# A nanobody against a Treponema ASCH domain-containing protein

The target is an ASCH domain-containing protein from Treponema: MARPIPARLLVQDCVLKKQAGLDRNRNPIYELTVLKRVRIGATIQTVRGAYGETKADTLTLFIDAKNTRYETTSGEAAERKLPAEKDVIEWQGQTFPVRSITPCYRQGDTPHHWEVTLE

The starting nanobody, numbered sequentially rather than by an antibody scheme: QVQLVESGGGSVQAGGSLRLSCAASGSVSSVYLYGWFRQAPGKEREGVAALNRLSSAKYYANSVKGRFTVSLDNAKNTVYLQMNSLKPEDTALYYCAAFTGTIVTDNPYEGYDYWGQGTQVTVSA

Structure prediction before any mutation:
């Protein structure tokens, strides 16, 4: 059995706004889920553009298959909801659109954790 | 069920300050957003400021940015609106509101389901 991400590293909570459709004016609507025991960290990436190289900080959200918990906004247990493109993460007073999600495997054919790239 | 009671309104000269309070009670753990709204005579009610209870995100109408600050004391379940550099056009009945739904839009001033009775703010020239 592959070991989960150590609990000492899963010290953040965030809000997942999962896109649940559009309103009549084609603006997105979202369902809310609280993700407990996640890790959010900055990474530095070199980005090439038309004006040369720049360095950009990106945020990565780590969701552990075993230790991350899911709650309603009222704090009740909820089913697992994973971020996807078009969803939004709220954390530390800011909102971050989800760029992508990547499952990461250690053993077997079920993910050990997910890495979510935030914009 | 969420109950909201505003206080702190009053009269002040232009350039002055007031601090509004909104004591929340009942099912306060269900609140996703607290909002401050105002309605001047002959005008539609408008959003002024909002605060996300879970993420601590704060939102302000352009007309009040830099002058008003929203905050939350979680221990007291009390939302504050600090209003500085007040102008006569800030004169209105100010309402505290709470959003307890699970479906949201990108507009932080839509869908509020619990409202206080309001507190009057009057700013004289």
């Amino acid at each position: 059995m592959a070991r989960p991400i150590p609990a000492r590293l899963l010290v953040q909570d965030c809000v997942l706004k999962k896109q649940a459709g559009l309103d009549r004016n084609r603006n997105p609507i979202y369902e809310l889920t609280v993700l407990k025991r996640v890790r959010i960290g900055a990474t530095i990436q070199t980005v090439r553009g038309a004006y040369g190289e720049t360095k950009a900080d990106t945020l990565t959200l780590f969701i552990d298959a075993k230790n991350t918990r899911y709650e309603t906004t009222s704090g009740e247990a909820a089913e697992r909801k994973l971020p996807a493109e078009k969803d939004v993460i709220e954390w530390q007073g800011q909102t971050f659109p989800v760029r992508s999600i990547t499952p990461c495997y250690r053993q077997g054919d079920t993910p050990h954790h997910w890495e979510v790239t935030l914009e | 069920q969420v109950q909201l009671v505003e206080s702190g309104g009053g009269s002040v000269q232009a350039g002055g300050s007031l601090r509004l309070s909104c004591a929340a009670s009942g099912s306060v753990s269900s609140v996703y957003l607290y909002g401050w709204f105002r309605q001047a005579p002959g005008k539609e009610r408008e959003g002024v400021a909002a605060l996300n209870r879970l993420s601590s995100a704060k939102y302000y109408a352009n007309s009040v940015k830099g002058r008003f600050t929203v905050s939350l004391d979680n221990a007291k379940n009390t939302v504050y609106l600090q209003m500085n550099s007040l102008k006569p056009e800030d004169t209105a009945l100010y309402y505290c509101a709470a959003f307890t739904g699970t479906i949201v839009t990108d507009n932080p001033y839509e869908g509020y389901d619990y409202w206080g009775q309001g507190t009057q703010v009057t700013v004289s020239a």

All structures and binding effects described here are computed predictions, not experimental measurements.

## CDR3 and the target strand from P28 to L32

Trial 1 makes the swaps I103W/D106Y in the binder's CDR3, and the calculation strongly disfavors them. In the starting design, I103 rests against target I29 and E31, while D106 only grazes target K17, P28 and Y30. The variant cannot be placed reliably on the target. Two large aromatic rings may be too much bulk along this strand, though neither is tested alone.

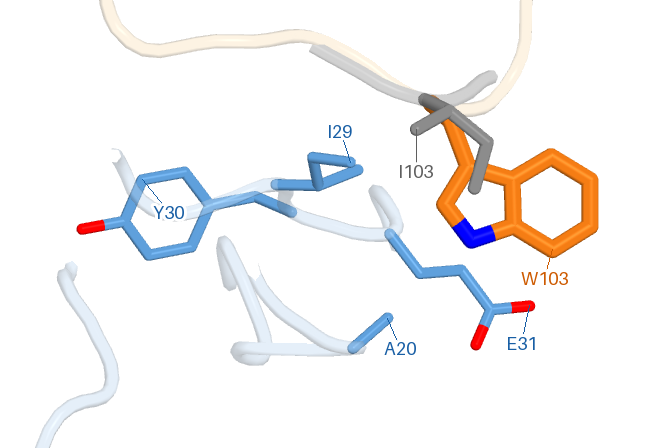
The I103W swap, with the old side chain in gray, the new one in orange, and target A20, I29, Y30 and E31 in blue. Each close-up shows one of several predicted models, with close polar atoms joined by dashes; some don't hold up in repeat predictions, and the text doesn't count them.

In trial 2, V104G/D106N is predicted to bind far more weakly. Binder V104 hydrogen-bonds to target Y30, backbone to backbone, and lays its side chain on target L32. Glycine keeps the backbone groups but gives up the hydrophobic side chain and adds flexibility, which may explain why no dependable binding mode emerges. D106N could also contribute.

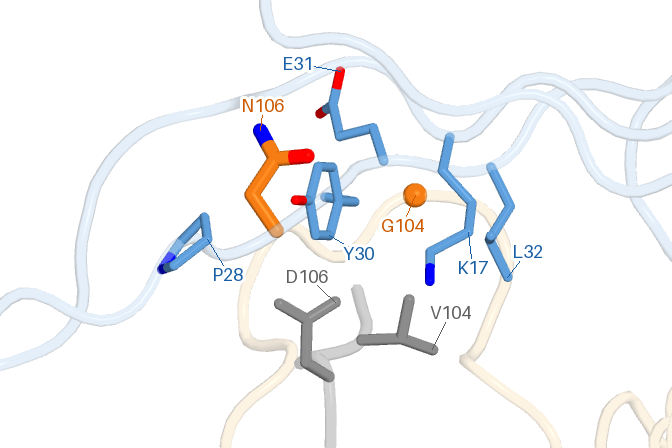
V104G/D106N laid onto the earlier pose, with target K17, P28, Y30, E31 and L32.

## CDR1 and CDR2 around target V15 and E90

Trial 3, Y32S/Y59F, is heavily disfavored by the calculation. Y32 in CDR1 both contacts target L32 and hydrogen-bonds to target E90, whereas Y59 in CDR2 hardly reaches E90. The variant has no convincing placement. Serine keeps a hydroxyl but lacks tyrosine's ring and reach, making Y32S the likelier cause.

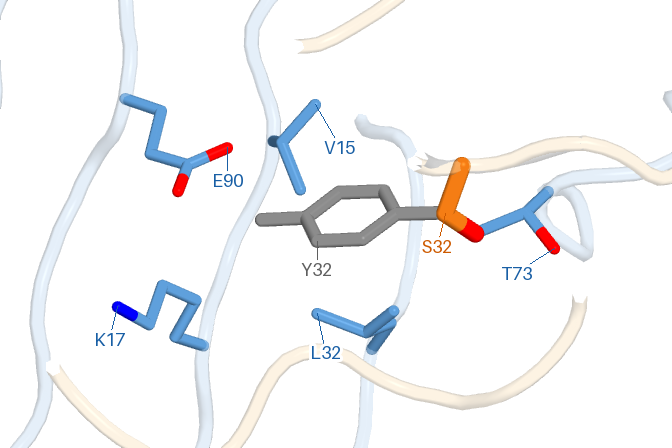
Y32S laid onto the earlier pose, among target V15, K17, L32, T73 and E90.

The CDR2 swaps of trial 4, R53G/L54F, give a design predicted to bind more weakly. Glycine loses the hydrogen bond from R53 to the backbone of target T73. Phenylalanine keeps leucine's contacts with target V15 and T73 and adds V34. The extra packing may fail to repay the lost bond, or the ring itself may fit poorly.

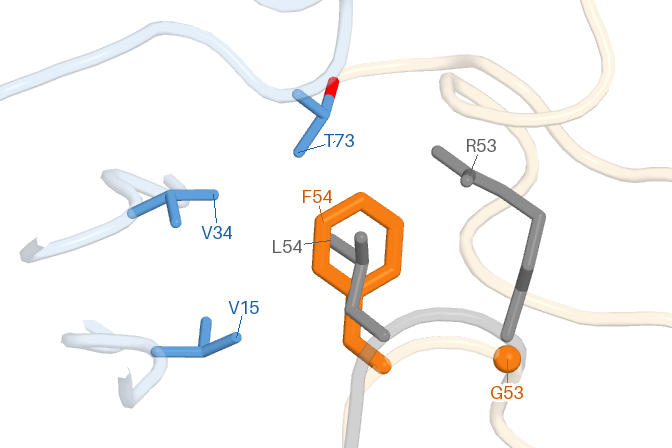
R53G/L54F beside target V15, V34 and T73.

Trial 5 brings L54I/A57V to the same loop and is favored by the calculation. Isoleucine keeps target V15 and T73 and also reaches V34. Where alanine met only target G93, valine lies against E90, G93, Q94 and T95. Compact, branched side chains seem to cover these surfaces well, although the gain cannot be divided between them. Both swaps are carried forward in the running best.

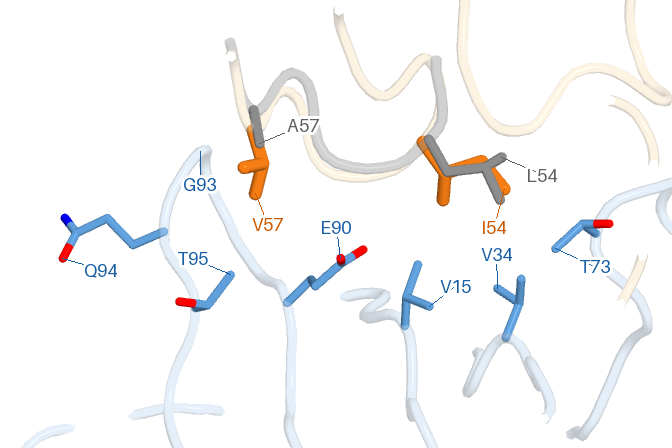
L54I/A57V with target V15, V34, T73, E90, G93, Q94 and T95.

With Y32G/S55P, trial 6 is predicted to bind far more weakly than the new running best. Binder S55 sits against target E90, now hydrogen-bonds to it, and pairs its backbone with that of target G93. Proline has neither a hydroxyl nor a backbone NH, and glycine strips away the tyrosine that serves target L32 and E90. Either change could explain why the complex becomes uncertain.

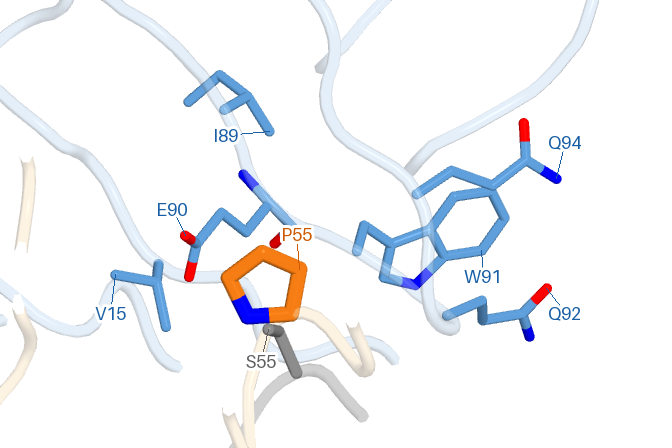
S55P laid onto the earlier pose, near target V15, I89, E90, W91, Q92 and Q94.

## The CDR loops across the target's strands

Trial 7 combines I54R/I103K, a pair the calculation strongly disfavors. Binder I54 lies on target V15, V34 and T73, and I103 on target I29 and E31. With both replaced by long, charged side chains, no reliable arrangement is found. Lysine might in principle pair with target E31, but the cost of putting charges against nonpolar neighbors plausibly dominates.

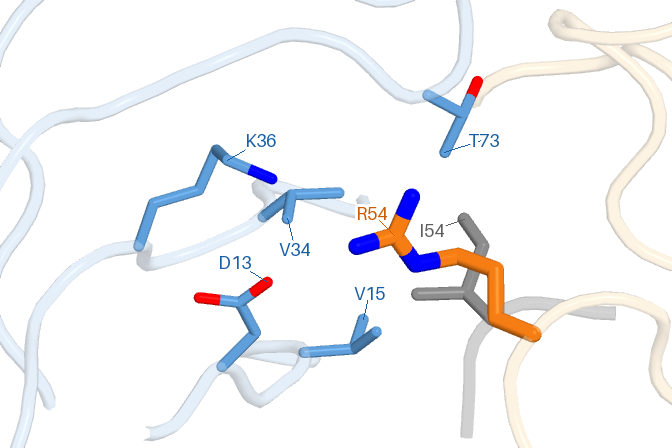
I54R with target D13, V15, V34, K36 and T73.

Trial 8, S29I/Y32S in CDR1, is predicted to bind much more weakly. Binder S29 only skims target T73 and S74, while Y32 engages target L32 and E90. The variant's position on the target is unresolved, as in every trial that removes Y32. The accompanying swap differs each time, which points to the tyrosine as an anchor without proving it.

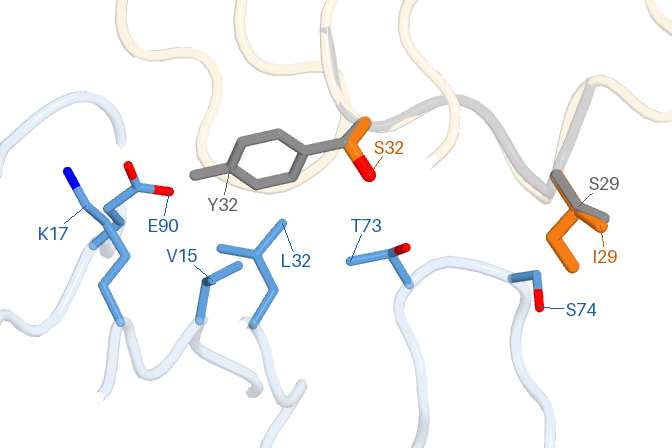
S29I/Y32S laid onto the earlier pose, with target V15, K17, L32, T73, S74 and E90.

For S55Y/T102I in trial 9, the calculation strongly disfavors the result. Both original residues make backbone hydrogen bonds, S55 with target G93 and T102 with target L32, and the variant yields no trustworthy structure of the complex. Tyrosine may crowd the space that serine occupies beside target E90. Isoleucine keeps threonine's branching but loses its hydroxyl, with an unknown share in the outcome.

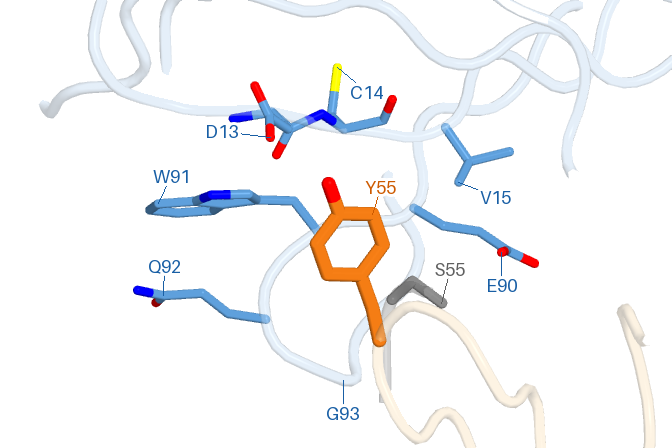
S55Y beside target D13 to V15 and E90 to G93.

Trial 10 introduces N52T/D113N and is predicted to bind far more tightly. In CDR2, N52 hydrogen-bonds to target E90, whereas threonine scarcely meets it. The neighbors adjust: binder Y32 gains packing against E90, S55 trades its earlier hydrogen bond to E90 for one to that residue's backbone, and I54 loses target V34. Position 113 in CDR3 makes no lasting contact before or after.

A better fit around target E90 may contribute, as may the removal of a negative charge, but the contacts alone do not explain so large a gain. Both swaps join the running best.

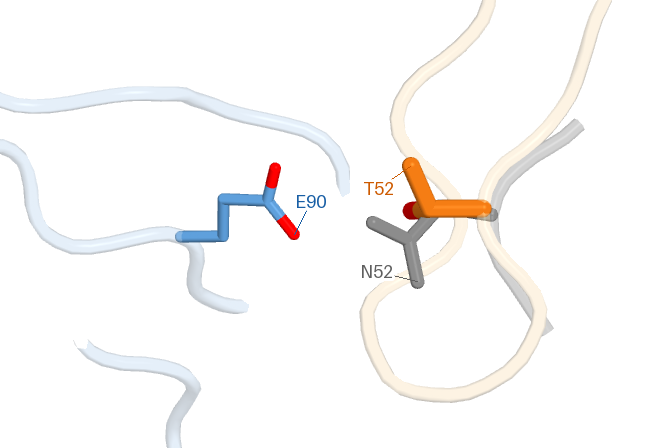
N52T next to target E90.

In trial 11, R53M/I103H is neither favored nor disfavored by the calculation. Methionine gives up the hydrogen bond to target T73. Histidine spreads over target I29, Y30 and E31, where isoleucine by now meets only E31. Elsewhere, binder I54 regains target V34 and Y32 loses its packing on target E90. These changes may cancel, and the running best stands.

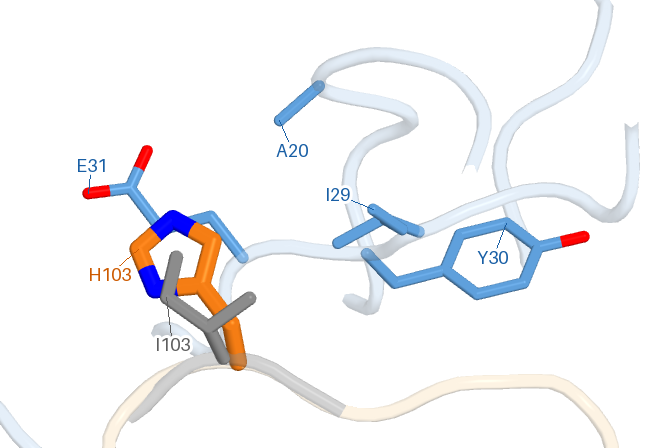
I103H with target A20, I29, Y30 and E31.

## The interface near target P28 and G93

Trial 12, S29Y/D106R, is predicted to bind about as tightly as the running best. Tyrosine remains as marginal to target T73 and S74 as serine is. Arginine replaces aspartate's faint contacts with packing on target N27 and P28 and a hydrogen bond to N27. Such a bond may only repay the cost of displacing water and ordering a long side chain. Neither swap is kept.

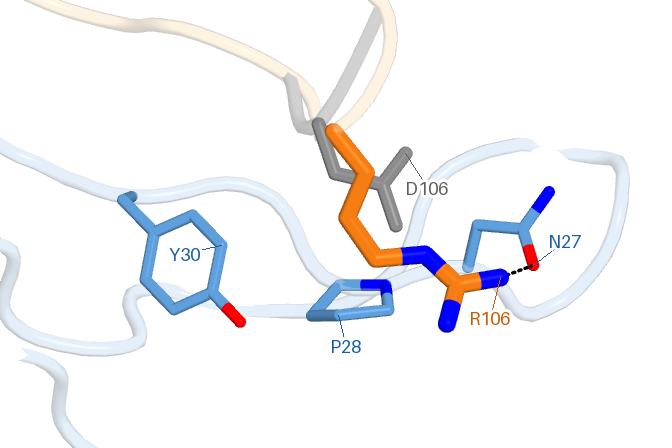
D106R with target N27, P28 and Y30.

The swaps of trial 13, S56K/G101F, are strongly disfavored by the calculation. Binder S56 lightly brushes target G93, and G101 does the same to target L32 and T73. Neither replacement holds a stable contact, the nanobody shifts on the target, and S55 loses its bond to the backbone of target E90. There may be no room for a ring at position 101, though the lysine could also matter.

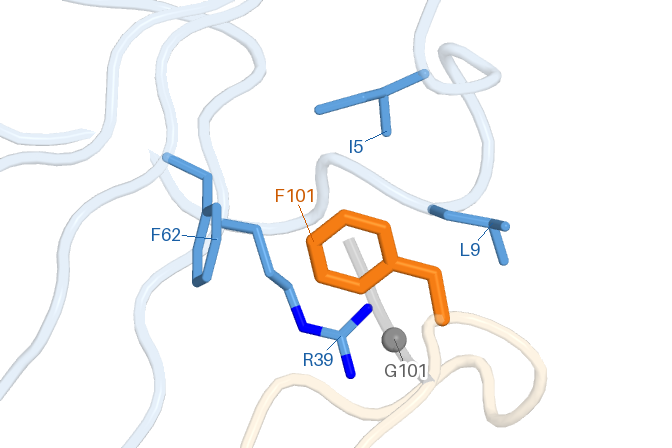
G101F with the old binder laid onto the new pose, near target I5, L9, R39 and F62.

Trial 14 makes S55L/I103T and is predicted to bind more weakly. Leucine keeps the backbone pairing with target G93 and touches C14, V15 and E90, but loses serine's hydrogen bond to the E90 backbone. Threonine contacts target I29 in place of E31. Together with the proline and tyrosine trials, this suggests that position 55 suits a small polar residue, although each comes with a second swap.

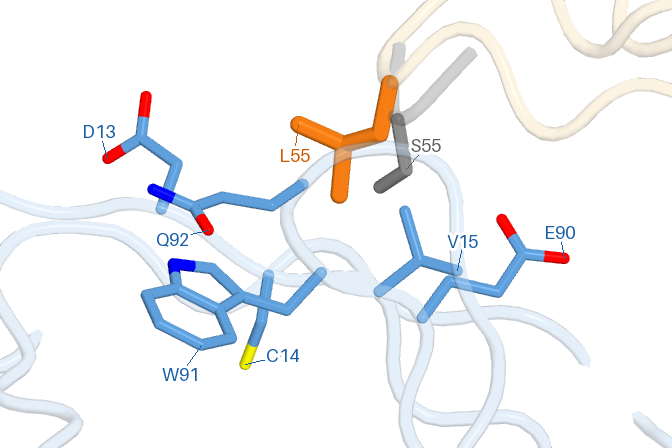
S55L among target D13 to V15 and E90 to Q92.

With S56D/D106E in trial 15, predicted binding is essentially unchanged. Aspartate, like serine, only just reaches target G93, while the longer glutamate turns a glancing contact with target P28 into packing. Both positions seem peripheral enough to accept these swaps without benefit, and the running best is retained.

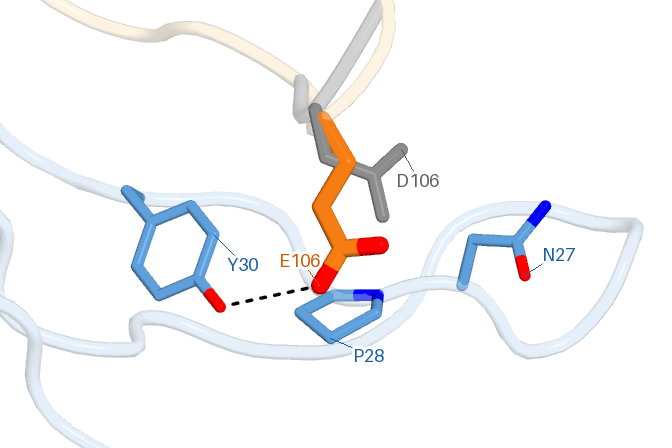
D106E beside target N27, P28 and Y30.

Trial 16, R53Y/D106S, is disfavored by the calculation. Tyrosine loses arginine's bond to the backbone of target T73 and finds no steady partner. S106 gains a backbone hydrogen bond with target P28, and the backbone of binder G101 gains one to target T73, apparently without compensating. Losing R53 may be the cost, although the neutral result of R53M/I103H shows that it is not indispensable.

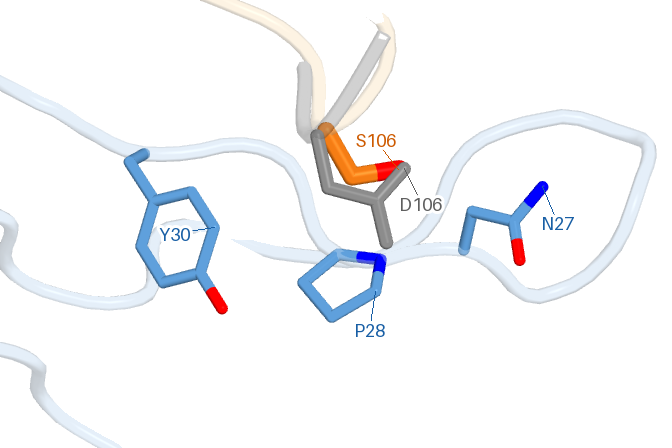
D106S with target N27, P28 and Y30.

## The whole interface

The best design overall comes from trial 10. It carries N52T/L54I/A57V/D113N and is predicted to bind far more tightly than the starting nanobody, with a confidently modelled interface.

Final design: QVQLVESGGGSVQAGGSLRLSCAASGSVSSVYLYGWFRQAPGKEREGVAALTRISSVKYYANSVKGRFTVSLDNAKNTVYLQMNSLKPEDTALYYCAAFTGTIVTDNPYEGYNYWGQGTQVTVSA

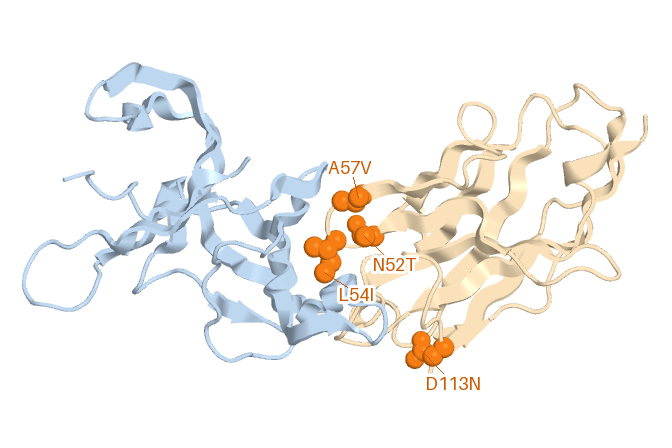
The final complex, with the target in pale blue, the binder in pale orange, and side chains that differ from the start as orange spheres.

The predictions favor a binder that surrounds target E90 with complementary side chains. Tyrosine at binder position 32 supplies a hydrogen bond and a ring that also meets target L32. A small serine at 55 bonds to the backbones of target E90 and G93, and valine at 57 covers E90 and G93 to T95. Nearby, a branched aliphatic residue at 54 suits target V15 and T73, and arginine at 53 reaches the T73 backbone. Binder T52 and N113 are favored as a pair, as are I54 and V57.

In CDR3, the predictions favor keeping the backbone pairing of T102 and V104 with target L32 and Y30, with a medium-sized side chain such as isoleucine or histidine between them. Extra contacts from binder position 106 bring no evident gain. Because every swap is tested with a partner, the cautions remain inferences: avoid shrinking binder Y32 or V104, putting proline or bulk at 55, placing large rings at 101 or 103, and charging the packing positions 54 and 103 together.